Mutating a nanobody against UPF0102 protein COT97_00135

The target was UPF0102 protein COT97_00135 from Candidatus Falkowbacteria: MSNIKKKIGNWGEENAARFLINRGYAIVQKNYHSRYGEIDIICTKDDELIFVEVKTRRQGGLGSGEESVDYKKRQKIRLTIEDYLQKHETKGFPQFDVIVIELNGVKQKINHYRSVEI

The starting nanobody, numbered sequentially rather than by an antibody scheme, was: QVQLQESGGGLVQAGGSLRLSCAVSGSSFRFEFMDWYRQAPGKQRELVASLFTAGRTLYADSVKGRFTITRDNAKNTVYLQMNSLKPEDTAVYYCHALVDEDGSGEEFYFYWGQGTQVTVSS

Here is the predicted structure of the unmutated complex.
């Protein structure tokens, strides 16, 4: 991947990566792009190859409409993971995780959900 | 509740040095990591340096070899030593942290300091 100067305004993704590093994950790549979609973070720990989606949520909730398109988003993620695996010699078993960062008005918190089905 | 307070900013000539401090206060406190960010006028806030629990560090490419992040546990203080300063380093510098407030390992919260101005003159 070209190391073109990335926009370092993506606080959520930066913090998710550091959260993972502090917990013993090794970052393989950030912002992997395929013709189908993107993977925010690819990392490893033990025998696992982990693909991570970072979500940022804001107080002031969205309607149920975004829930109805989750299937299409999951399919794009699956295809992008398959694209990565086809193009790279990998060690370990693929796993999909989600990190959610909540941006409420008083505190901002982070949660890591492991082995999310897609 | 954790509070972060920066100090040590100021005006310095290009080629000079400054040391920023981030004093940490709170009743119960475990860092996952501590960071310095900076924001120049009209720019987005950017990560400058990170210090992890076990002492590992990360630096932005623009500051590698010139800046050093360290911690003094006895004083609950994190420092940013800035050497060979350039006019491009002019910014408000912010302390930032991810904290496991109750030690449970289950919920982690982000905190920001108020910022300290660094101005590097040519």
């Amino acid at each position: 991947m070209s190391n073109i100067k990335k926009k370092i305004g993506n606080w959520g993704e930066e913090n998710a990566a550091r959260f993972l590093i502090n917990r013993g994950y090794a970052i393989v790549q950030k912002n992997y792009h395929s013709r189908y979609g993107e993977i925010d973070i690819i990392c490893t720990k033990d025998d696992e190859l982990i693909f991570v989606e970072v979500k940022t949520r804001r107080q002031g909730g969205l309607g149920s409409g975004e829930e109805s398109v989750d299937y299409k988003k999951r399919q794009k993620i699956r295809l992008t993971i398959e694209d990565y695996l086809q193009k790279h010699e990998t060690k370990g078993f693929p796993q999909f995780d989600v990190i959610v960062i909540e941006l409420n008005g008083v505190k901002q918190k982070i949660n890591h959900y492991r082995s999310v089905e897609i | 509740q954790v509070q972060l307070q920066e100090s040590g900013g100021g005006l310095v000539q290009a080629g000079g040095s400054l040391r920023l401090s981030c004093a940490v206060s709170g009743s119960s406190f475990r860092f996952e990591f501590m960071d310095w960010y900076r924001q120049a006028p009209g720019k987005q806030r950017e990560l400058v340096a990170s210090l992890f629990t076990a002492g590992r560090t990360l630096y932005a490419d623009s500051v590698k070899g010139r800046f050093t992040i360290t911690r003094d546990n006895a004083k609950n203080t994190v420092y940013l030593q800035m050497n060979s300063l350039k006019p491009e380093d002019t910014a408000v510098y912010y302390c930032h942290a991810l904290v496991d407030e109750d030690g449970s390992g289950e919920e982690f919260y982000f905190y920001w300091g108020q910022g300290t101005q660094v101005t590097v003159s040519s």

All structures and outcomes here come from computed predictions, not from measurements.

Step 1. The binder mutations E32→R and F110→Y were predicted to be strongly deleterious. In the parent, E32 of CDR1 formed a salt bridge with target R23 and hydrogen bonds with target N22. F110 of CDR3 lay against target W11, N15, Q108, K109 and I110, pairing its backbone with that of Q108. The mutant could not be placed reliably on the target. Charge repulsion at 32 and a poorly accommodated hydroxyl at 110 were both plausible causes, and neither mutation was kept.

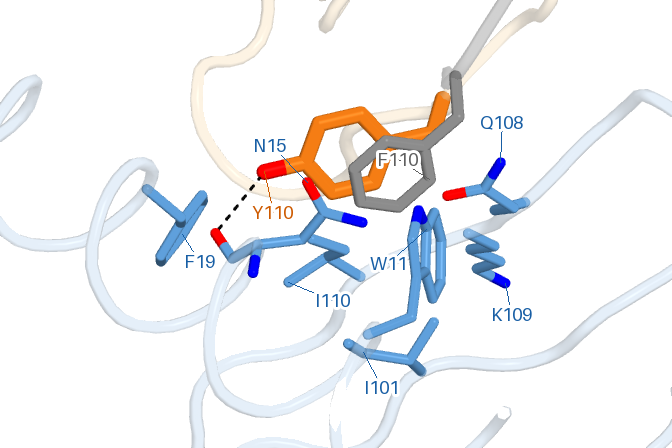
Binder F110→Y, with the old side chain in gray, the new one in orange and target residues, including W11, N15 and I110, in blue. These views use one predicted model apiece and draw its polar contacts as dashes; the description keeps to bonds found in a majority of the models.

Step 2. With F52→I and H96→Y, the nanobody came out behind in the prediction. F52 of CDR2 had covered target R18, I21 and N22, while H96 of CDR3 both touched and hydrogen-bonded to target W11. No trustworthy complex emerged to show the new contacts. The larger tyrosine may have disturbed the fit beside W11, or the β-branched isoleucine may have had the wrong shape for the target helix. The parent was retained.

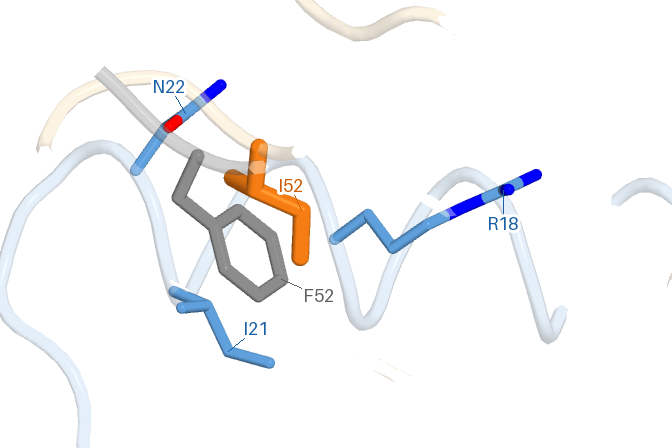
Binder F52→I beside target R18, I21 and N22.

Step 3. Combining F33→K, E106→R and E107→Y sent computed binding sharply down. Binder F33 had rested on target N15, R18 and F19, binder E107 had formed a salt bridge with target K109, and binder E106 had only grazed target N111. The new binding geometry was uncertain. A lysine next to target R18 would probably trade ring packing for repulsion, and tyrosine at 107 could not supply the lost charge. All three mutations were dropped.

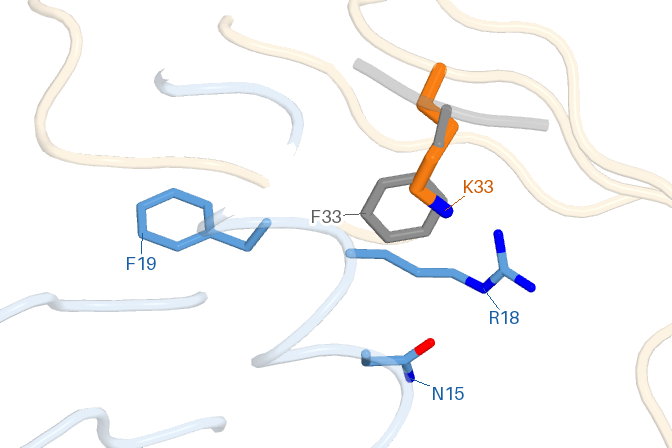
Binder F33→K with target N15, R18 and F19.

Step 4. S50→E with F110→I was predicted to destabilize the complex severely, so the parent stayed. Binder S50 had made only marginal contact with target R18. A glutamate might have paired with that arginine, but there was no dependable model to show it, and binder D35 already provided an acidic partner. Isoleucine at 110 may also have been too short to reach both the target's helix and its strands, as the phenyl ring had.

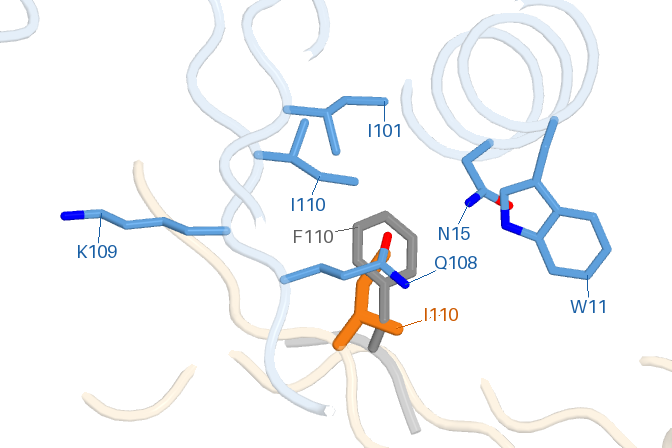
Binder F110→I among target residues including W11, I101 and I110.

Step 5. The pair F52→Y and Y111→K came out far behind in the prediction and was discarded. The first mutation added a hydroxyl to the ring lying over target R18, I21 and N22. The second put a positive charge where the binder had brushed target K107. Crowding at the helix or repulsion between the lysines could have been responsible, although the mutant's placement was too uncertain to tell.

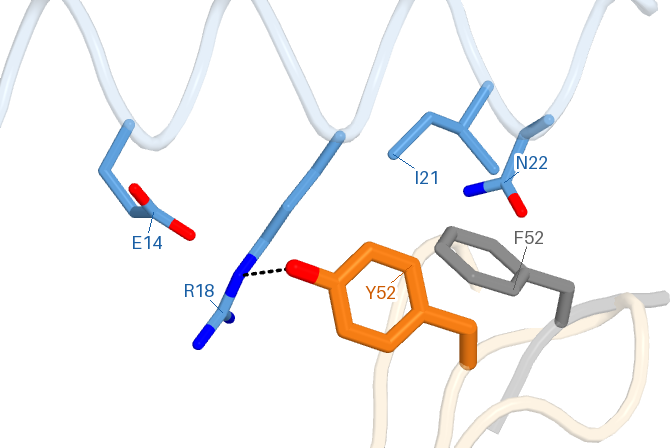
Binder F52→Y near target E14, R18, I21 and N22.

Step 6. L58→Y and F110→L together were predicted to be highly deleterious. Binder L58 had sat at the edge of the interface, just reaching target I21, whereas F110 had been central, between target W11 and the Q108–I110 strand. That made the loss of the flat ring the likelier cause, but the mutations were not separated and no reliable arrangement was found. The parent was unchanged.

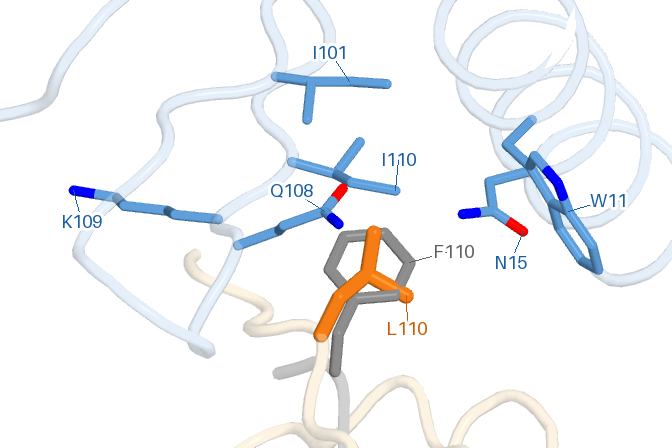
Binder F110→L with target W11, N15, I101 and the Q108–I110 strand.

Step 7. After H96→L and F110→Y, computed binding fell steeply, and the pair was rejected. Both original binder residues had contacted target W11, so this step altered two neighbors of the same indole. Leucine could not reproduce the histidine's hydrogen bond, and tyrosine may have pushed a polar group into largely nonpolar surroundings. The model was too uncertain to confirm either effect.

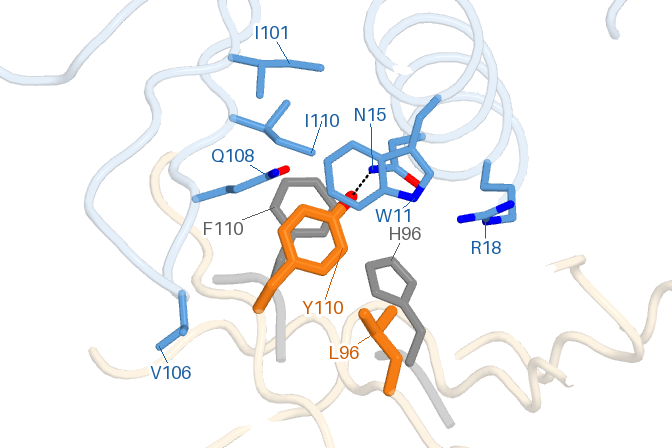
Binder H96→L and F110→Y with target residues including W11, N15 and I110.

Step 8. The combination F33→Y, F52→L and E106→R was predicted to be beneficial and became the new parent. Binder Y33 kept the ring's contacts with target R18 and F19 and added hydrogen bonds to the side chain and backbone of target N15. Binder L52 still met target R18 and I21 but no longer N22, and R106 remained peripheral, near target N111. Binder L58 also gained contact with target R18. The new hydrogen bonds offered the most direct explanation, though no mutation was tested alone. Since R106 was tolerated here, it probably had not been the main problem in step 3.

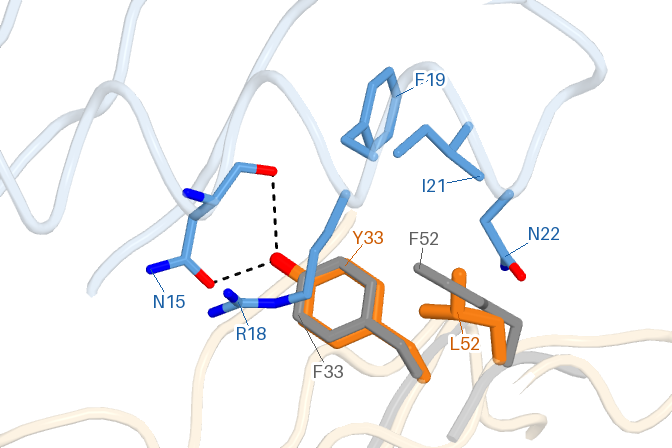
Binder F33→Y and F52→L against target N15, R18, F19, I21 and N22.

Step 9. Y33→M plus R56→M was predicted to destabilize the complex and was not carried forward. Binder M33 touched target N15 and R18 but lost the hydrogen bonds to N15 and the contact with F19. Binder M56 settled against target I21, which the arginine had scarcely reached. Elsewhere, binder S50 and L52 gained contacts with target R18 and N22, respectively, while F110 lost target K109. The added packing apparently could not replace what tyrosine had provided.

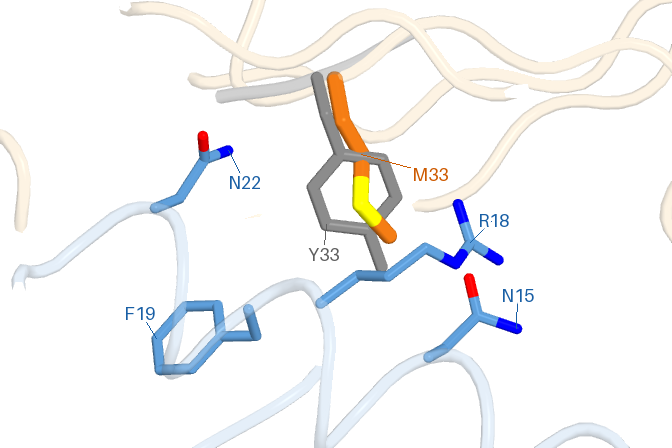
Binder Y33→M beside target N15, R18, F19 and N22.

Step 10. T53→N and G105→R were predicted to be neutral as a pair, leaving the parent in place. Binder N53 preserved the main-chain hydrogen bond and packing with target N22, and its side chain now bonded to that residue's backbone. Binder R105 brought a like charge near target R23, where glycine had hardly made contact. Either both changes mattered little or their effects offset each other.

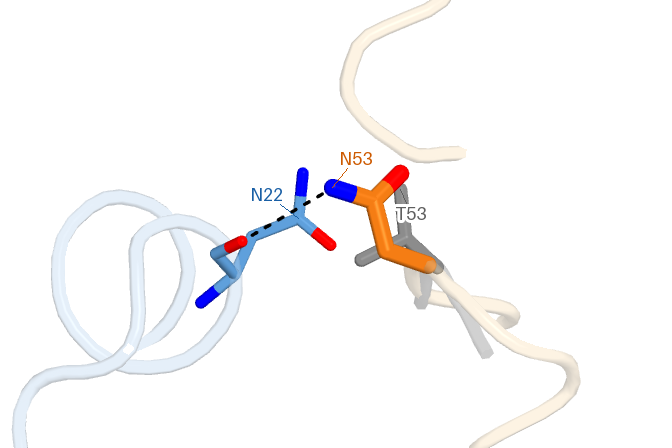
Binder T53→N next to target N22.

Step 11. With L58→F and F108→I, computed binding went up, and both mutations passed into the parent. Binder residue 58 shifted its contact from target R18 to I21, a reasonable nonpolar partner for a phenyl ring. Binder I108 gave up the phenylalanine's contacts with target F19 and R23 but kept its packing and backbone hydrogen bond with target I110. Isoleucine favors extended conformations, so it may have supported that strand pairing. Binder Y111 gained packing and a hydrogen bond with target K107, and Y33 reached target N22, while binder L52, T53 and L98 each lost some packing. These mixed changes did not single out a cause.

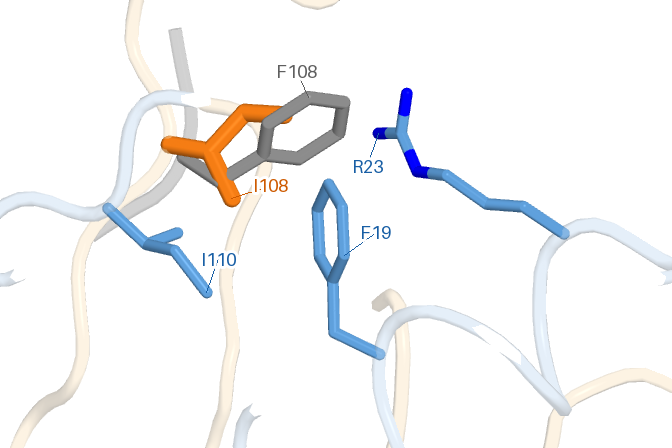
Binder F108→I with target F19, R23 and I110.

Step 12. Y33→F and D35→S put the design far behind its parent in the prediction, and both were abandoned. They removed the hydroxyl that had bonded to target N15 and the carboxylate that had paired with target R18, and no credible binding mode remained. Because the starting nanobody had formed a complex with F33, the lost salt bridge was the stronger suspect for so large a drop.

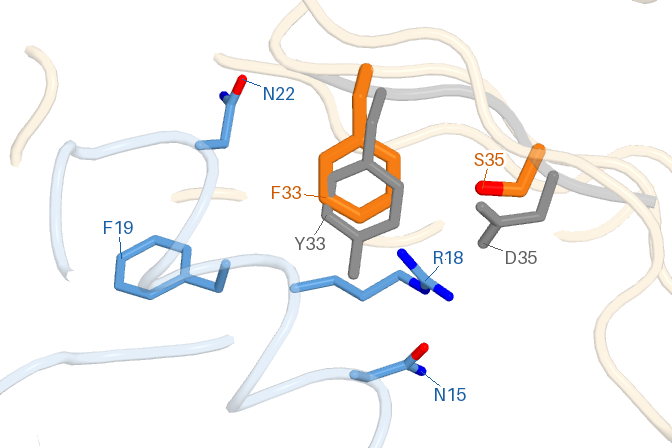
Binder Y33→F and D35→S with target N15, R18, F19 and N22.

Step 13. M34→T together with A54→N was predicted to stabilize the complex, and this design became the parent. Neither binder position made a persistent contact with the target before or after mutation. Binder L52 regained contact with target R18, and binder F110 gained one with target I101. Direct contacts did not explain the result, although a subtle change in the shape of CDR1 or CDR2 might have.

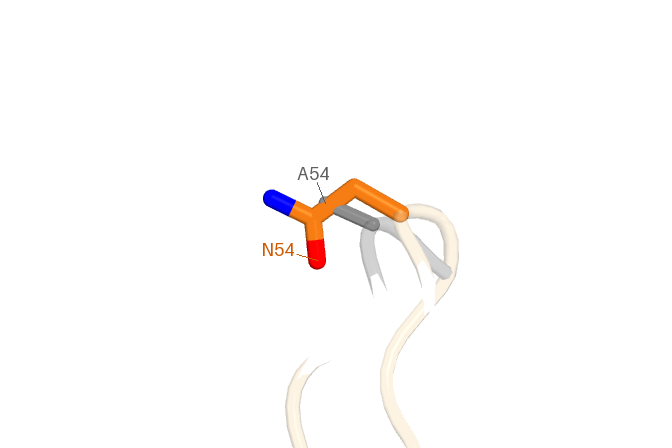
Binder A54→N, with no target residue close enough to be drawn.

Step 14. The triple mutation L98→H, Y109→S and F110→L was predicted to be severely deleterious and was set aside. Binder L98 had leaned on target F19, Y109 had lain along target K107, Q108 and K109, and F110 had nestled among target W11, N15, I101, Q108 and I110. The mutant had no well-defined position on the target. Removing two rings and making a nonpolar contact polar probably stripped too much packing surface from CDR3.

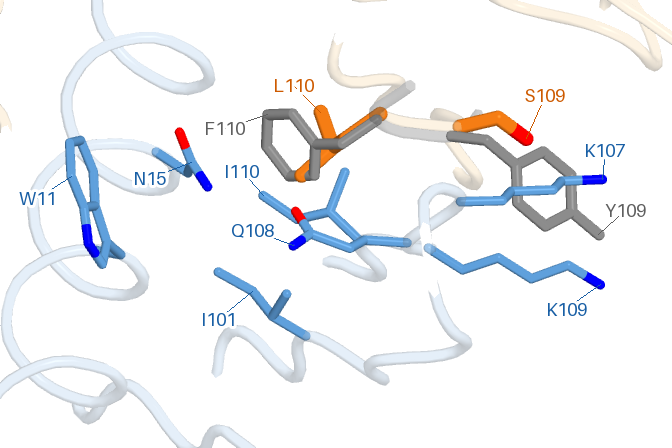
Binder Y109→S and F110→L with target W11, N15, I101 and K107–I110.

Step 15. S50→G, Y109→D and Y111→V lowered computed binding by a wide margin, so the parent stood. By now binder S50 was hydrogen-bonded to target R18, and both binder tyrosines lay against target K107. An aspartate near target K107 and K109 might have looked attractive, but no convincing complex was predicted. Lysine has a long aliphatic stem that a ring can cover, and losing that coverage, or the serine's bond, may have outweighed any charge attraction.

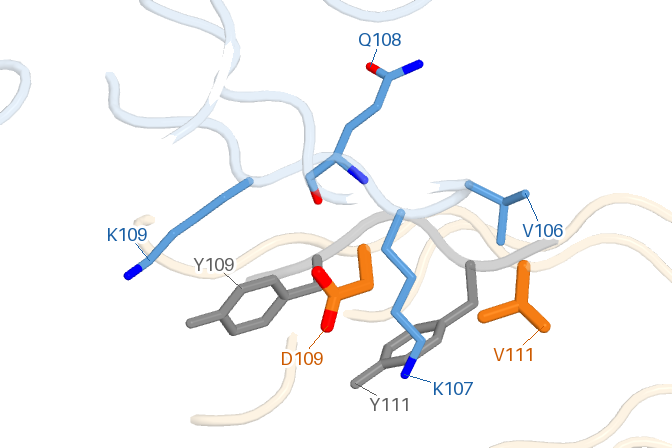
Binder Y109→D and Y111→V along target V106, K107, Q108 and K109.

Step 16. D35→E, E107→G and F110→Y were predicted to destabilize the complex greatly, and none was adopted. The new contacts could not be assigned with confidence. Glutamate kept the charge facing target R18 but may have been too long for the original salt bridge, while glycine removed the binder's partner for target K109. Tyrosine at binder position 110 had also accompanied the large losses in steps 1 and 7, which suggested little room for its hydroxyl.

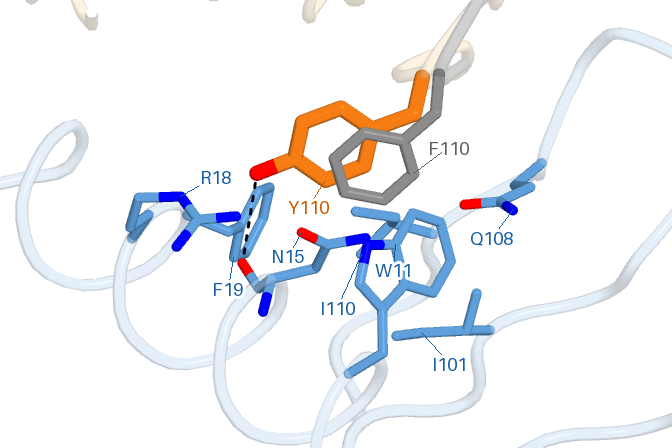
Binder F110→Y among target residues including W11, N15, F19 and I101.

Step 17. With T53→G and D102→G, the nanobody came out far behind in the prediction, and the parent was kept. Binder G53 retained the backbone hydrogen bond to target N22 but lost the side-chain one. Position 102 had no lasting target contact in either form. Binder E32 also lost its backbone bond to target N22, and Y33 lost its bonds to target N15. New contacts from binder R45 to target W11 and from binder I108 to target F19 did not compensate. The glycines may have loosened the loops enough to disrupt the polar network along the target helix.

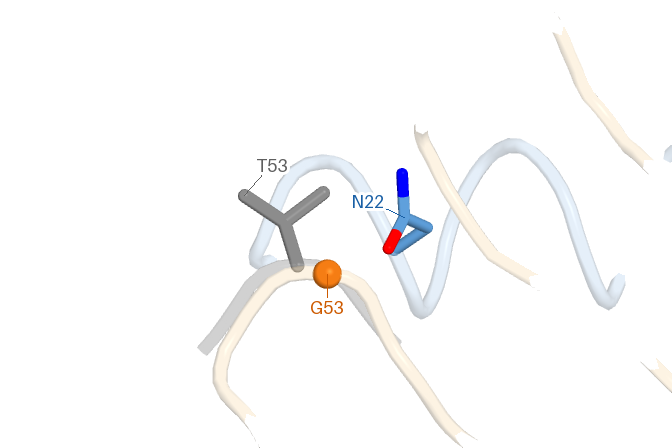
Binder T53→G next to target N22.

The best design came from step 13 and was far ahead of the start in the prediction, with a confidently modelled interface. It carried F33→Y, M34→T, F52→L, A54→N, L58→F, E106→R and F108→I.

Its sequence was: QVQLQESGGGLVQAGGSLRLSCAVSGSSFRFEYTDWYRQAPGKQRELVASLLTNGRTFYADSVKGRFTITRDNAKNTVYLQMNSLKPEDTAVYYCHALVDEDGSGREIYFYWGQGTQVTVSS

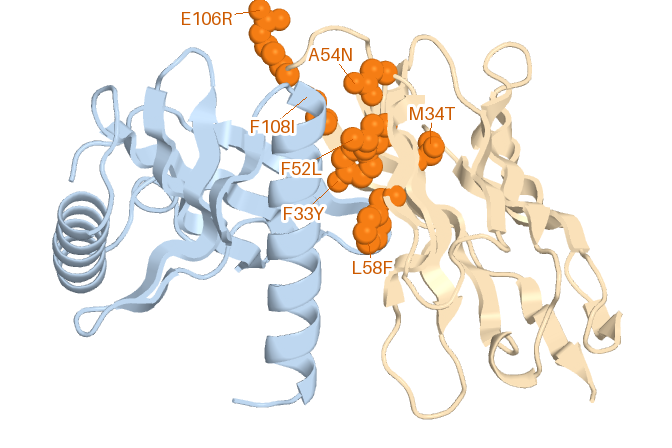
The whole final complex, with the target in pale blue, the binder in pale orange and side chains that differ from the start as orange spheres.

Along the target helix, the predictions favored a binder that combined packing with well-placed polar groups. Binder Y37, H96 and W112 surrounded target W11, tyrosine at 33 hydrogen-bonded to target N15, and the acids D35 and E32 paired with target R18 and R23. Leucine fitted at 52, and a small hydrogen-bonding side chain at 53, threonine or asparagine, suited target N22.

Along the target's K107–I110 strand, the predictions favored backbone pairing through binder residues 108 and 110, with a hydrophobic side chain at 108 and phenylalanine at 110. The target's lysines were met by binder tyrosines 109 and 111 and glutamates 101 and 107. Every design with tyrosine, leucine or isoleucine in place of F110 fell far behind, making that the clearest residue to preserve. The predictions also disfavored designs with positive charge at 32 or 33, a replacement for D35, glycine at 53, or no ring at 109 or 111. Because every step changed several residues, these preferences remain inferences from combinations.